The target was large ribosomal subunit protein uL29 from a Candidatus Gottesmanbacteria bacterium.

Target sequence: MKRKDFQNLRQKEEGELNTLLSSLDKEVVKLNLNIKMRKEKNTSAIESKKKDIARILTILKERQLKNGKIS

Starting nanobody, numbered sequentially along the chain: DVQLVESGGGLVQPGGSLRLSCAYSGSVSRLRLADWYRQAPGKERELVAGIMSVNYGSADSTNYADSVKGRFTISRDSAKNTVYLQMNSLKPEDTAVYYCNALLAASGVNRFYWGQGTQVTVSS

Co-folded model of the target and the binder:
């Protein structure tokens, strides 16, 4: 995912971010399985998807803090 | 039916140690991130430490408030569905109610949950 796509990512609603998280999770599971079975050797694709997951989680945390005080 | 429960608080002398636990239960498939917050009487709740899990098998990413760096360590044990806060070299200023906040995946949905808090008292 390119840098400008991350700016668009911050514009997505929470439901869209959760859908994207689920899609990225499935992609990482598939890539890990294919590497274990020696059908995929490109580990940089997994790292790219991990970065995307981390960015989405950061956005969700920021929104939770902004939208609600504790309690 | 997800629940998040803190434990391990108590009374301790300055310089002592405590380990707080944040146990999550229910049909939870995954911990996405967890934070420890604390709130002292008359003060606003503040972030103490956070842990983020980007996928299975990867090293977690951690962060800490400046006031606790080097003294507190956040960790987790996914086999026990628990997030820990190891608190060493405790000071009277660490006295507060400590809260666990976690983003948990359950039934394909990611949601934030809060515990009820656990009291930590460091008496000088």

All structures and binding effects were predicted by evaluating computer models of the interface, and none was measured.

The first mutant changed the binder's methionine 52 to tyrosine (CDR2) and phenylalanine 112 to serine (CDR3). Met52 had rested on target Ala54 and Leu57, and Phe112 on target Leu60, Lys61 and Gln64. The mutant ranked below the starting design in predicted binding. It could not be placed reliably, but crowding at 52 or loss of the ring at 112 may have disrupted hydrophobic packing.

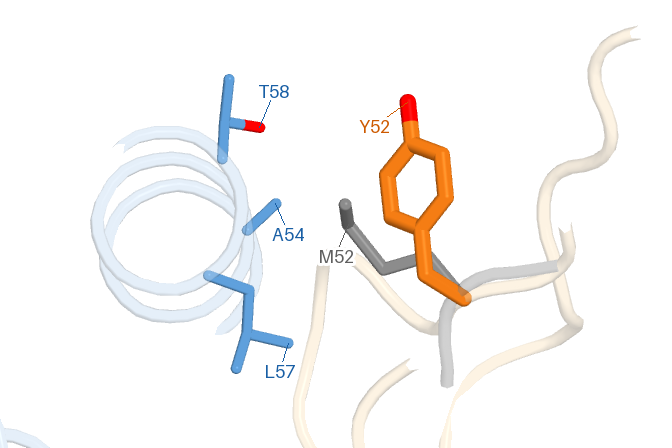
Methionine 52 to tyrosine, overlaid on the earlier pose near target Ala54, Leu57 and Thr58, with the old side chain gray, the new one orange and target residues blue. Dashes in these pictures mark polar contacts in a single prediction; only those that persist from model to model count as bonds in the text.

Asparagine 55 to lysine (CDR2) was paired with leucine 103 to valine (CDR3). Asn55 had contacted target Val28 and Lys50, while Leu103 grazed target Leu57 and Leu60. Predicted affinity declined from the running best, still the starting design. No dependable pose emerged, although repulsion between the new lysine and target Lys50 was one possible cause.

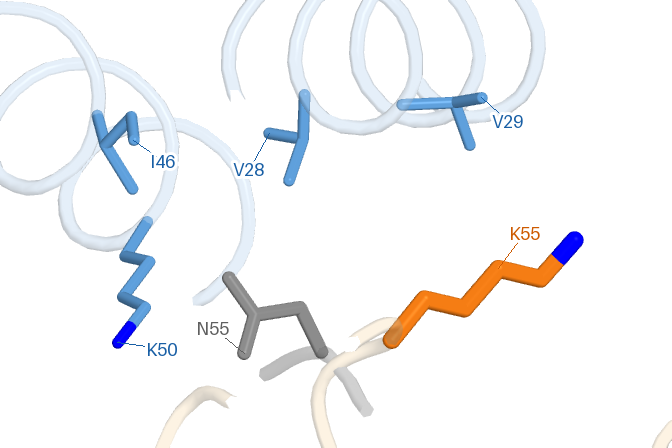
Asparagine 55 to lysine, with target Val28, Val29, Ile46 and Lys50.

Arginine 32 to leucine (CDR1) replaced a residue that formed a salt bridge with target Asp25 and lay against target Leu57. Modelled binding stayed about flat, and the mutation was not kept. Leu32 contacted target Leu21 and Leu57, and binder Met52 reached target Thr58, so added packing may have offset the lost bridge in this background.

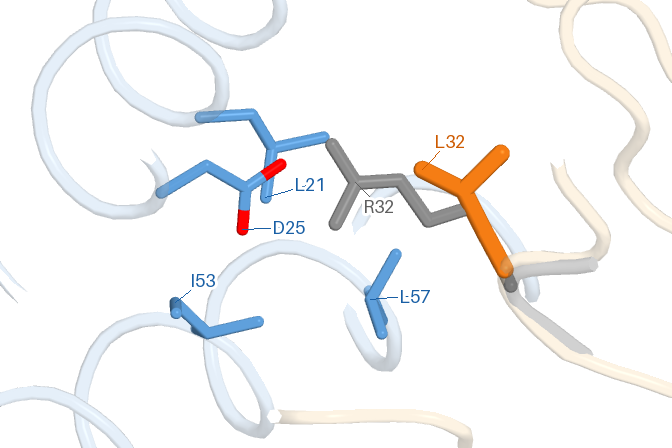
Arginine 32 to leucine, with target Leu21, Asp25, Ile53 and Leu57.

Valine 109 to tyrosine and asparagine 110 to serine were combined in CDR3. Val109 had no stable contact, and Asn110 hydrogen-bonded to target Asn18. The mutant ranked above the running best in predicted binding and replaced it. Tyr109 lay against target Asn18 and Ser110 made a backbone hydrogen bond to it, while binder Arg45 lost target Ile70. Fuller coverage of Asn18 probably helped, though neither mutation was tested alone.

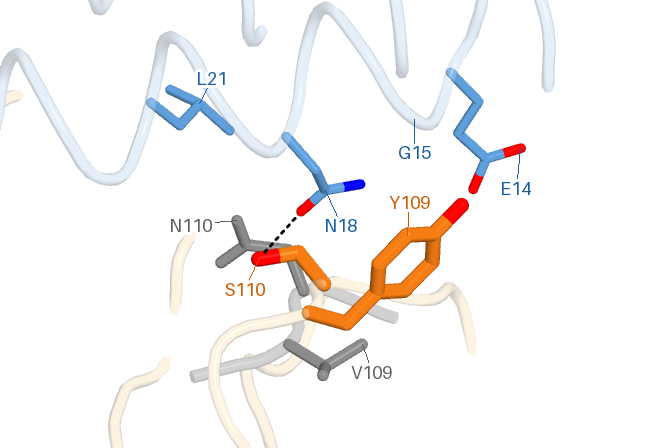
Valine 109 to tyrosine and asparagine 110 to serine, with target Glu14, Gly15, Asn18 and Leu21.

Methionine 52 to tyrosine was next combined with serine 58 to aspartate, both in CDR2. Met52 had covered target Leu57, and Ser58 hydrogen-bonded to target Lys50. Predicted affinity fell steeply, and the placement was uncertain. Both mutants carrying Tyr52 had lost ground, suggesting a poor fit for the rigid ring, though each had a second mutation.

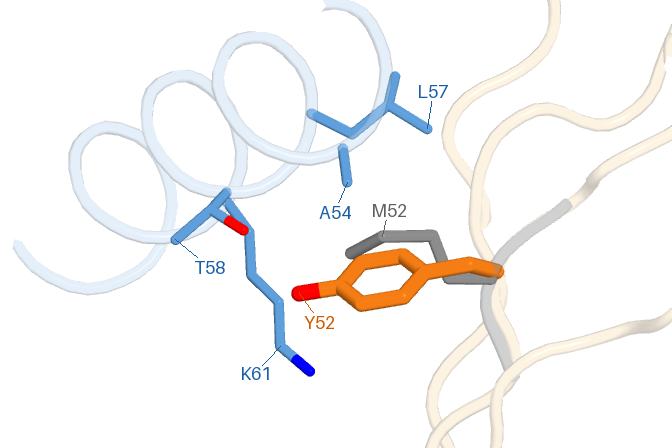
Methionine 52 to tyrosine, overlaid on the earlier pose near target Ala54, Leu57, Thr58 and Lys61.

Leucine 103 to glycine and tyrosine 109 to aspartate altered CDR3 residues that touched target Leu60 and Asn18, respectively. Modelled binding dropped sharply, with no reliable pose. Removing the leucine could have left a cavity, and the aspartate may have brought an unfavorable charge near target Glu14.

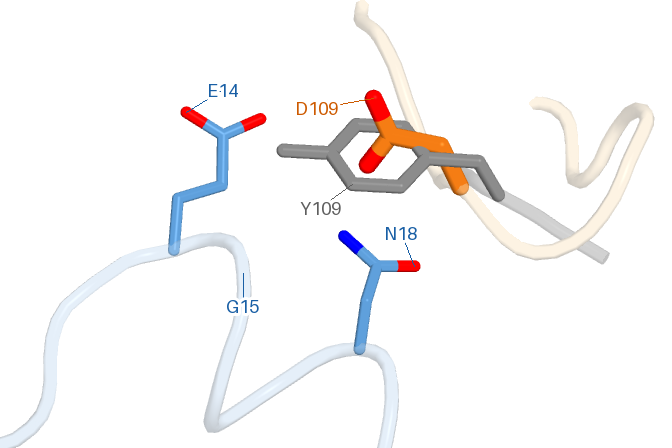
Tyrosine 109 to aspartate, overlaid on the earlier pose near target Glu14, Gly15 and Asn18.

Alanine 105 to arginine changed a CDR3 residue with no persistent target contact. This mutant was predicted to outrank the running best and was carried forward. Arg105 formed a salt bridge with target Asp25, joining binder Arg30 and Arg32. Its long, positive side chain evidently reached an acidic group that alanine could not.

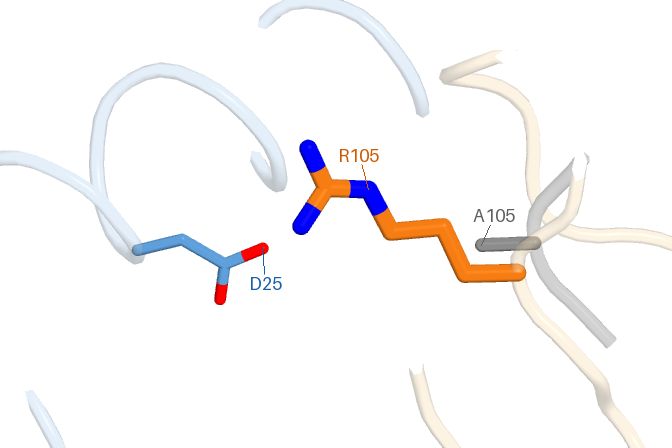
Alanine 105 to arginine, with target Asp25.

Arginine 32 to valine was paired with tyrosine 56 to lysine (CDR2). Arg32 had bridged to target Asp25 and touched target Leu21 and Leu57, whereas Tyr56 had no regular partner. Predicted affinity declined greatly. The model did not settle on a pose, so the cause remained unresolved.

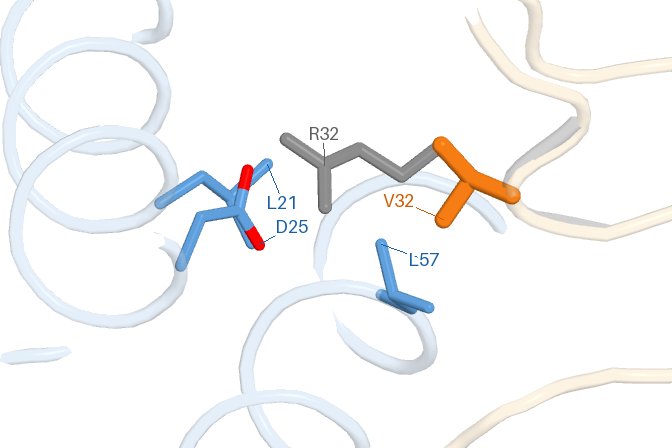
Arginine 32 to valine, overlaid on the earlier pose near target Leu21, Asp25 and Leu57.

Arginine 105 to isoleucine and serine 110 to histidine changed the CDR3 residues bonded to target Asp25 and Asn18, respectively. Modelled binding went down markedly, and no trustworthy pose was found. Isoleucine could not form the salt bridge, and histidine may have been too bulky beside Asn18.

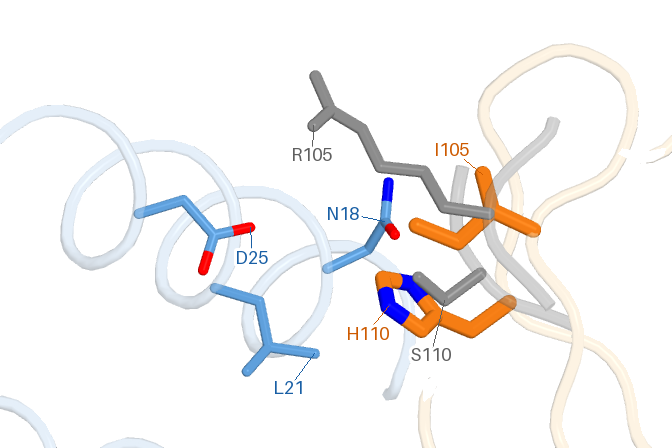
Arginine 105 to isoleucine and serine 110 to histidine, with target Asn18, Leu21 and Asp25.

Leucine 33 to serine (CDR1) replaced a side chain resting on target Leu57. The mutant ranked alongside the running best in predicted binding and was not retained. Ser33 made no lasting contact, but binder Tyr56 met target Val28. The leucine contact was apparently either dispensable or compensated.

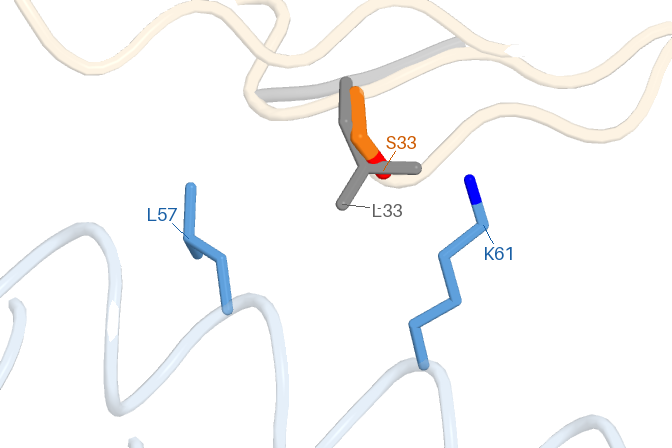
Leucine 33 to serine, with target Leu57 and Lys61.

Arginine 105 to valine was combined with phenylalanine 112 to isoleucine. Arg105 had paired with target Asp25, and Phe112 had covered target Leu60 and Gln64. Predicted affinity showed a large decline, with no reliable placement. Losing the charge, the broad aromatic surface or both could have been responsible.

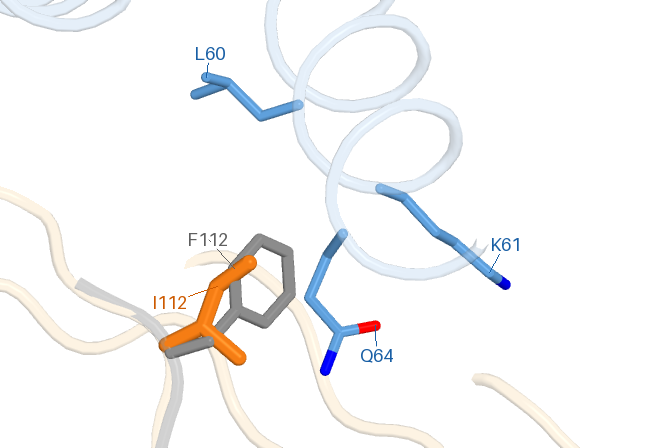
Phenylalanine 112 to isoleucine, overlaid on the earlier pose near target Leu60, Lys61 and Gln64.

Arginine 32 to asparagine shortened and neutralized the residue contacting target Leu21, Asp25 and Leu57. Modelled binding was essentially unchanged, and the running best stood. Asn32 kept only Leu57, while binder Arg30 added packing against target Asp25. The remaining arginines may have been enough to satisfy that aspartate.

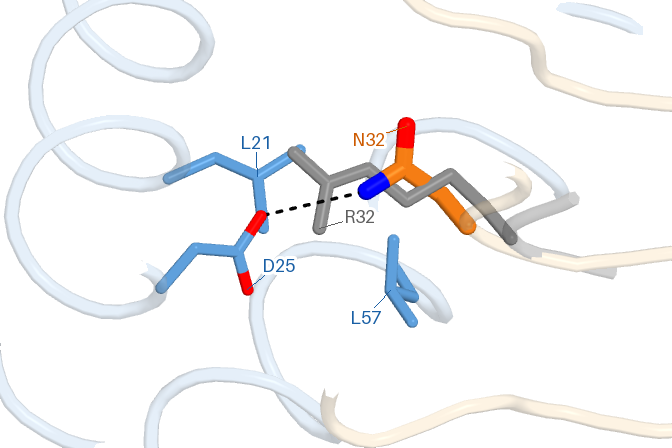
Arginine 32 to asparagine, with target Leu21, Asp25 and Leu57.

Arginine 32 to leucine, at the same contact with target Leu21, Asp25 and Leu57, was retested with Arg105, Tyr109 and Ser110 now in the binder. It ranked far below the running best in predicted binding. Leu32 kept both target leucines but lost the salt bridge. Binder Met52 gained target Thr58, and Ser110 gained a hydrogen bond to target Asn18, from which Tyr109 withdrew. Since asparagine had been tolerated, the lost charge alone did not explain the drop, and a shift in CDR3 may have contributed.

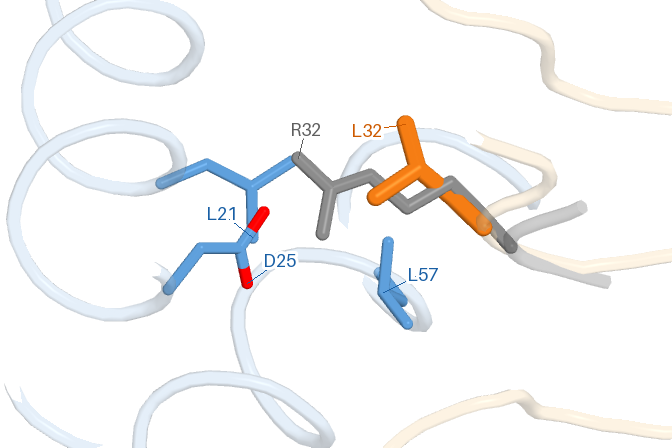
Arginine 32 to leucine, with target Leu21, Asp25 and Leu57.

Arginine 32 to methionine was paired with valine 54 to isoleucine (CDR2). Arg32 had spanned target Leu21, Asp25 and Leu57, and Val54 sat against target Lys50, Ile53 and Ala54. Predicted affinity hardly departed from the running best, and neither mutation was kept. Met32 retained both leucines, while Ile54 only brushed the valine's partners and target Leu57. Binder Arg30 and Tyr56 gained packing against target Asp25, and Tyr56 also hydrogen-bonded to it, perhaps compensating for the lost bridge.

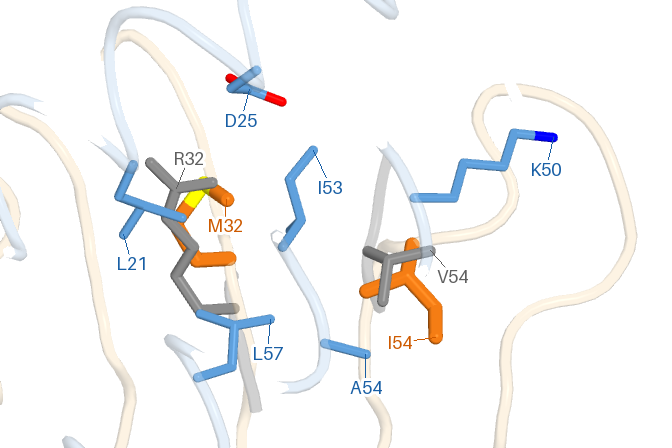
Arginine 32 to methionine and valine 54 to isoleucine, with target Leu21, Asp25, Lys50, Ile53, Ala54 and Leu57.

Tyrosine 56 to aspartate accompanied phenylalanine 112 to lysine. Tyr56 had lacked a consistent contact, whereas Phe112 lay over target Leu60 and Gln64. Modelled binding fell substantially, and the pose was uncertain. A lysine would plausibly suit neither hydrophobic Leu60 nor neighboring target Lys61, although the aspartate could also have contributed.

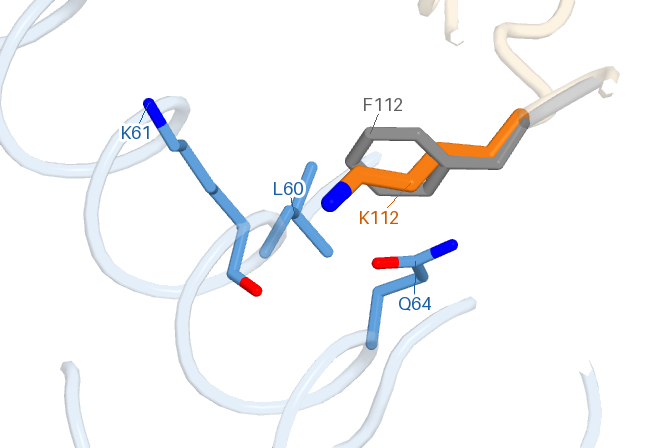
Phenylalanine 112 to lysine, overlaid on the earlier pose near target Leu60, Lys61 and Gln64.

Arginine 32 to leucine was then combined with tyrosine 109 to phenylalanine. Arg32 had engaged target Leu21, Asp25 and Leu57, and Tyr109 touched target Gly15 and Asn18. The mutant was predicted to rank far below the running best and had no dependable pose. Leu32 alone had already caused a large drop in this background, so the value of the tyrosine hydroxyl remained unknown.

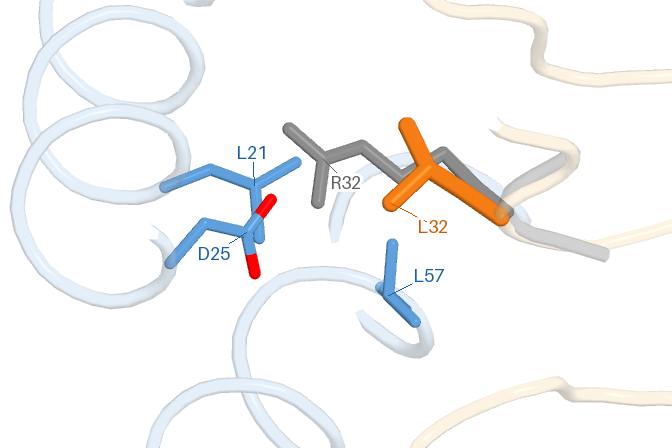
Arginine 32 to leucine, with target Leu21, Asp25 and Leu57.

Serine 110 to isoleucine replaced the residue making a backbone hydrogen bond to target Asn18. Predicted affinity declined steeply. Ile110 lay against Asn18 without that bond, binder Tyr109 lost its contact there, and binder Trp114 gained target Gln64. The branched, nonpolar side chain probably disturbed the loop's fit around Asn18.

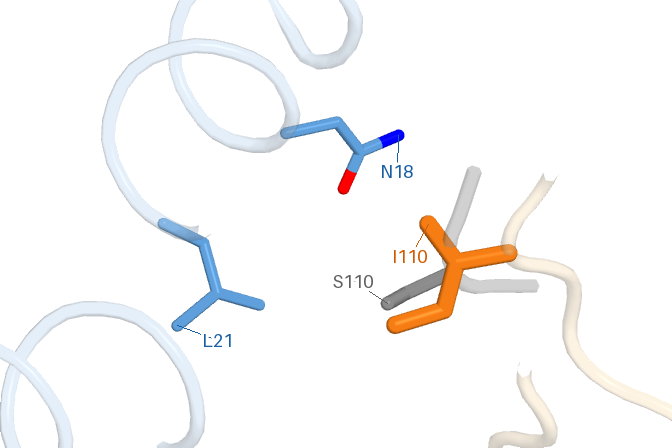
Serine 110 to isoleucine, with target Asn18 and Leu21.

Leucine 33 to isoleucine (CDR1) was paired with glycine 57 to asparagine (CDR2). Leu33 had touched target Leu57, and Gly57 had no stable partner. Modelled binding went up, and the mutant became the running best. Ile33 contacted both target Leu57 and Lys61, Asn57 grazed target Asn32, and binder Asn101 gained packing against target Gln64. Broader packing along the helix may have helped, but the two mutations were not separated.

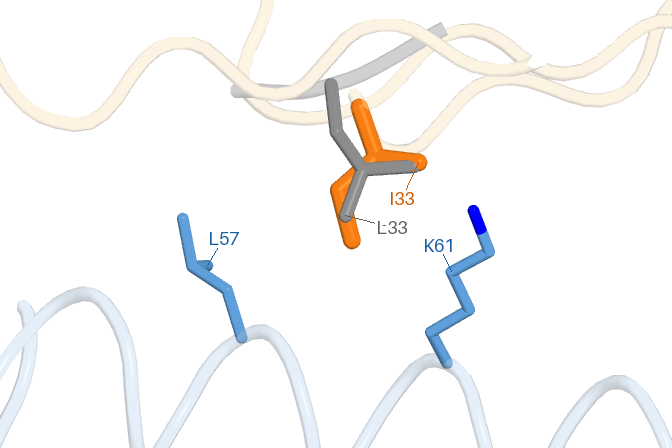
Leucine 33 to isoleucine, with target Leu57 and Lys61.

This mutant was the best design overall, differing from the start at binder Ile33, Asn57, Arg105, Tyr109 and Ser110. Its predicted binding was far better than that of the starting design, and its interface was modelled with moderate confidence.

Final sequence: DVQLVESGGGLVQPGGSLRLSCAYSGSVSRLRIADWYRQAPGKERELVAGIMSVNYNSADSTNYADSVKGRFTISRDSAKNTVYLQMNSLKPEDTAVYYCNALLRASGYSRFYWGQGTQVTVSS

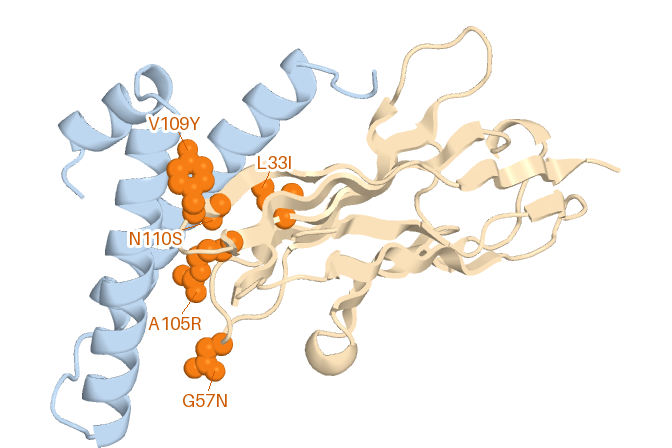
The final complex, with the target pale blue, the binder pale orange and side chains that differ from the start as orange spheres.

The predictions favored a binder with hydrophobic contacts along the target's helices and polar or charged partners around them. Target Leu57 and Leu60 were covered by binder Ile33, Met52 and Phe112, and target Ile53 and Ala54 by binder Val54. Target Asp25 favored positive side chains, supplied by binder Arg30, Arg32 and Arg105, with Arg105 the only gain traced to a single mutation. Target Asn18 favored binder Tyr109 together with a small polar residue at 110. Binder Asp35, Ser58 and Asn101 provided polar partners for target Lys61, Lys50 and Gln64, respectively.

The predictions argued against isoleucine at binder position 110 and, once CDR3 had been changed, leucine at 32, although asparagine and methionine were tolerated there. With less certainty, because the evidence came from paired mutations, they also disfavored tyrosine at 52, lysine at 55, aspartate at 109, histidine at 110, and replacing binder Tyr56, Leu103, Arg105 or Phe112.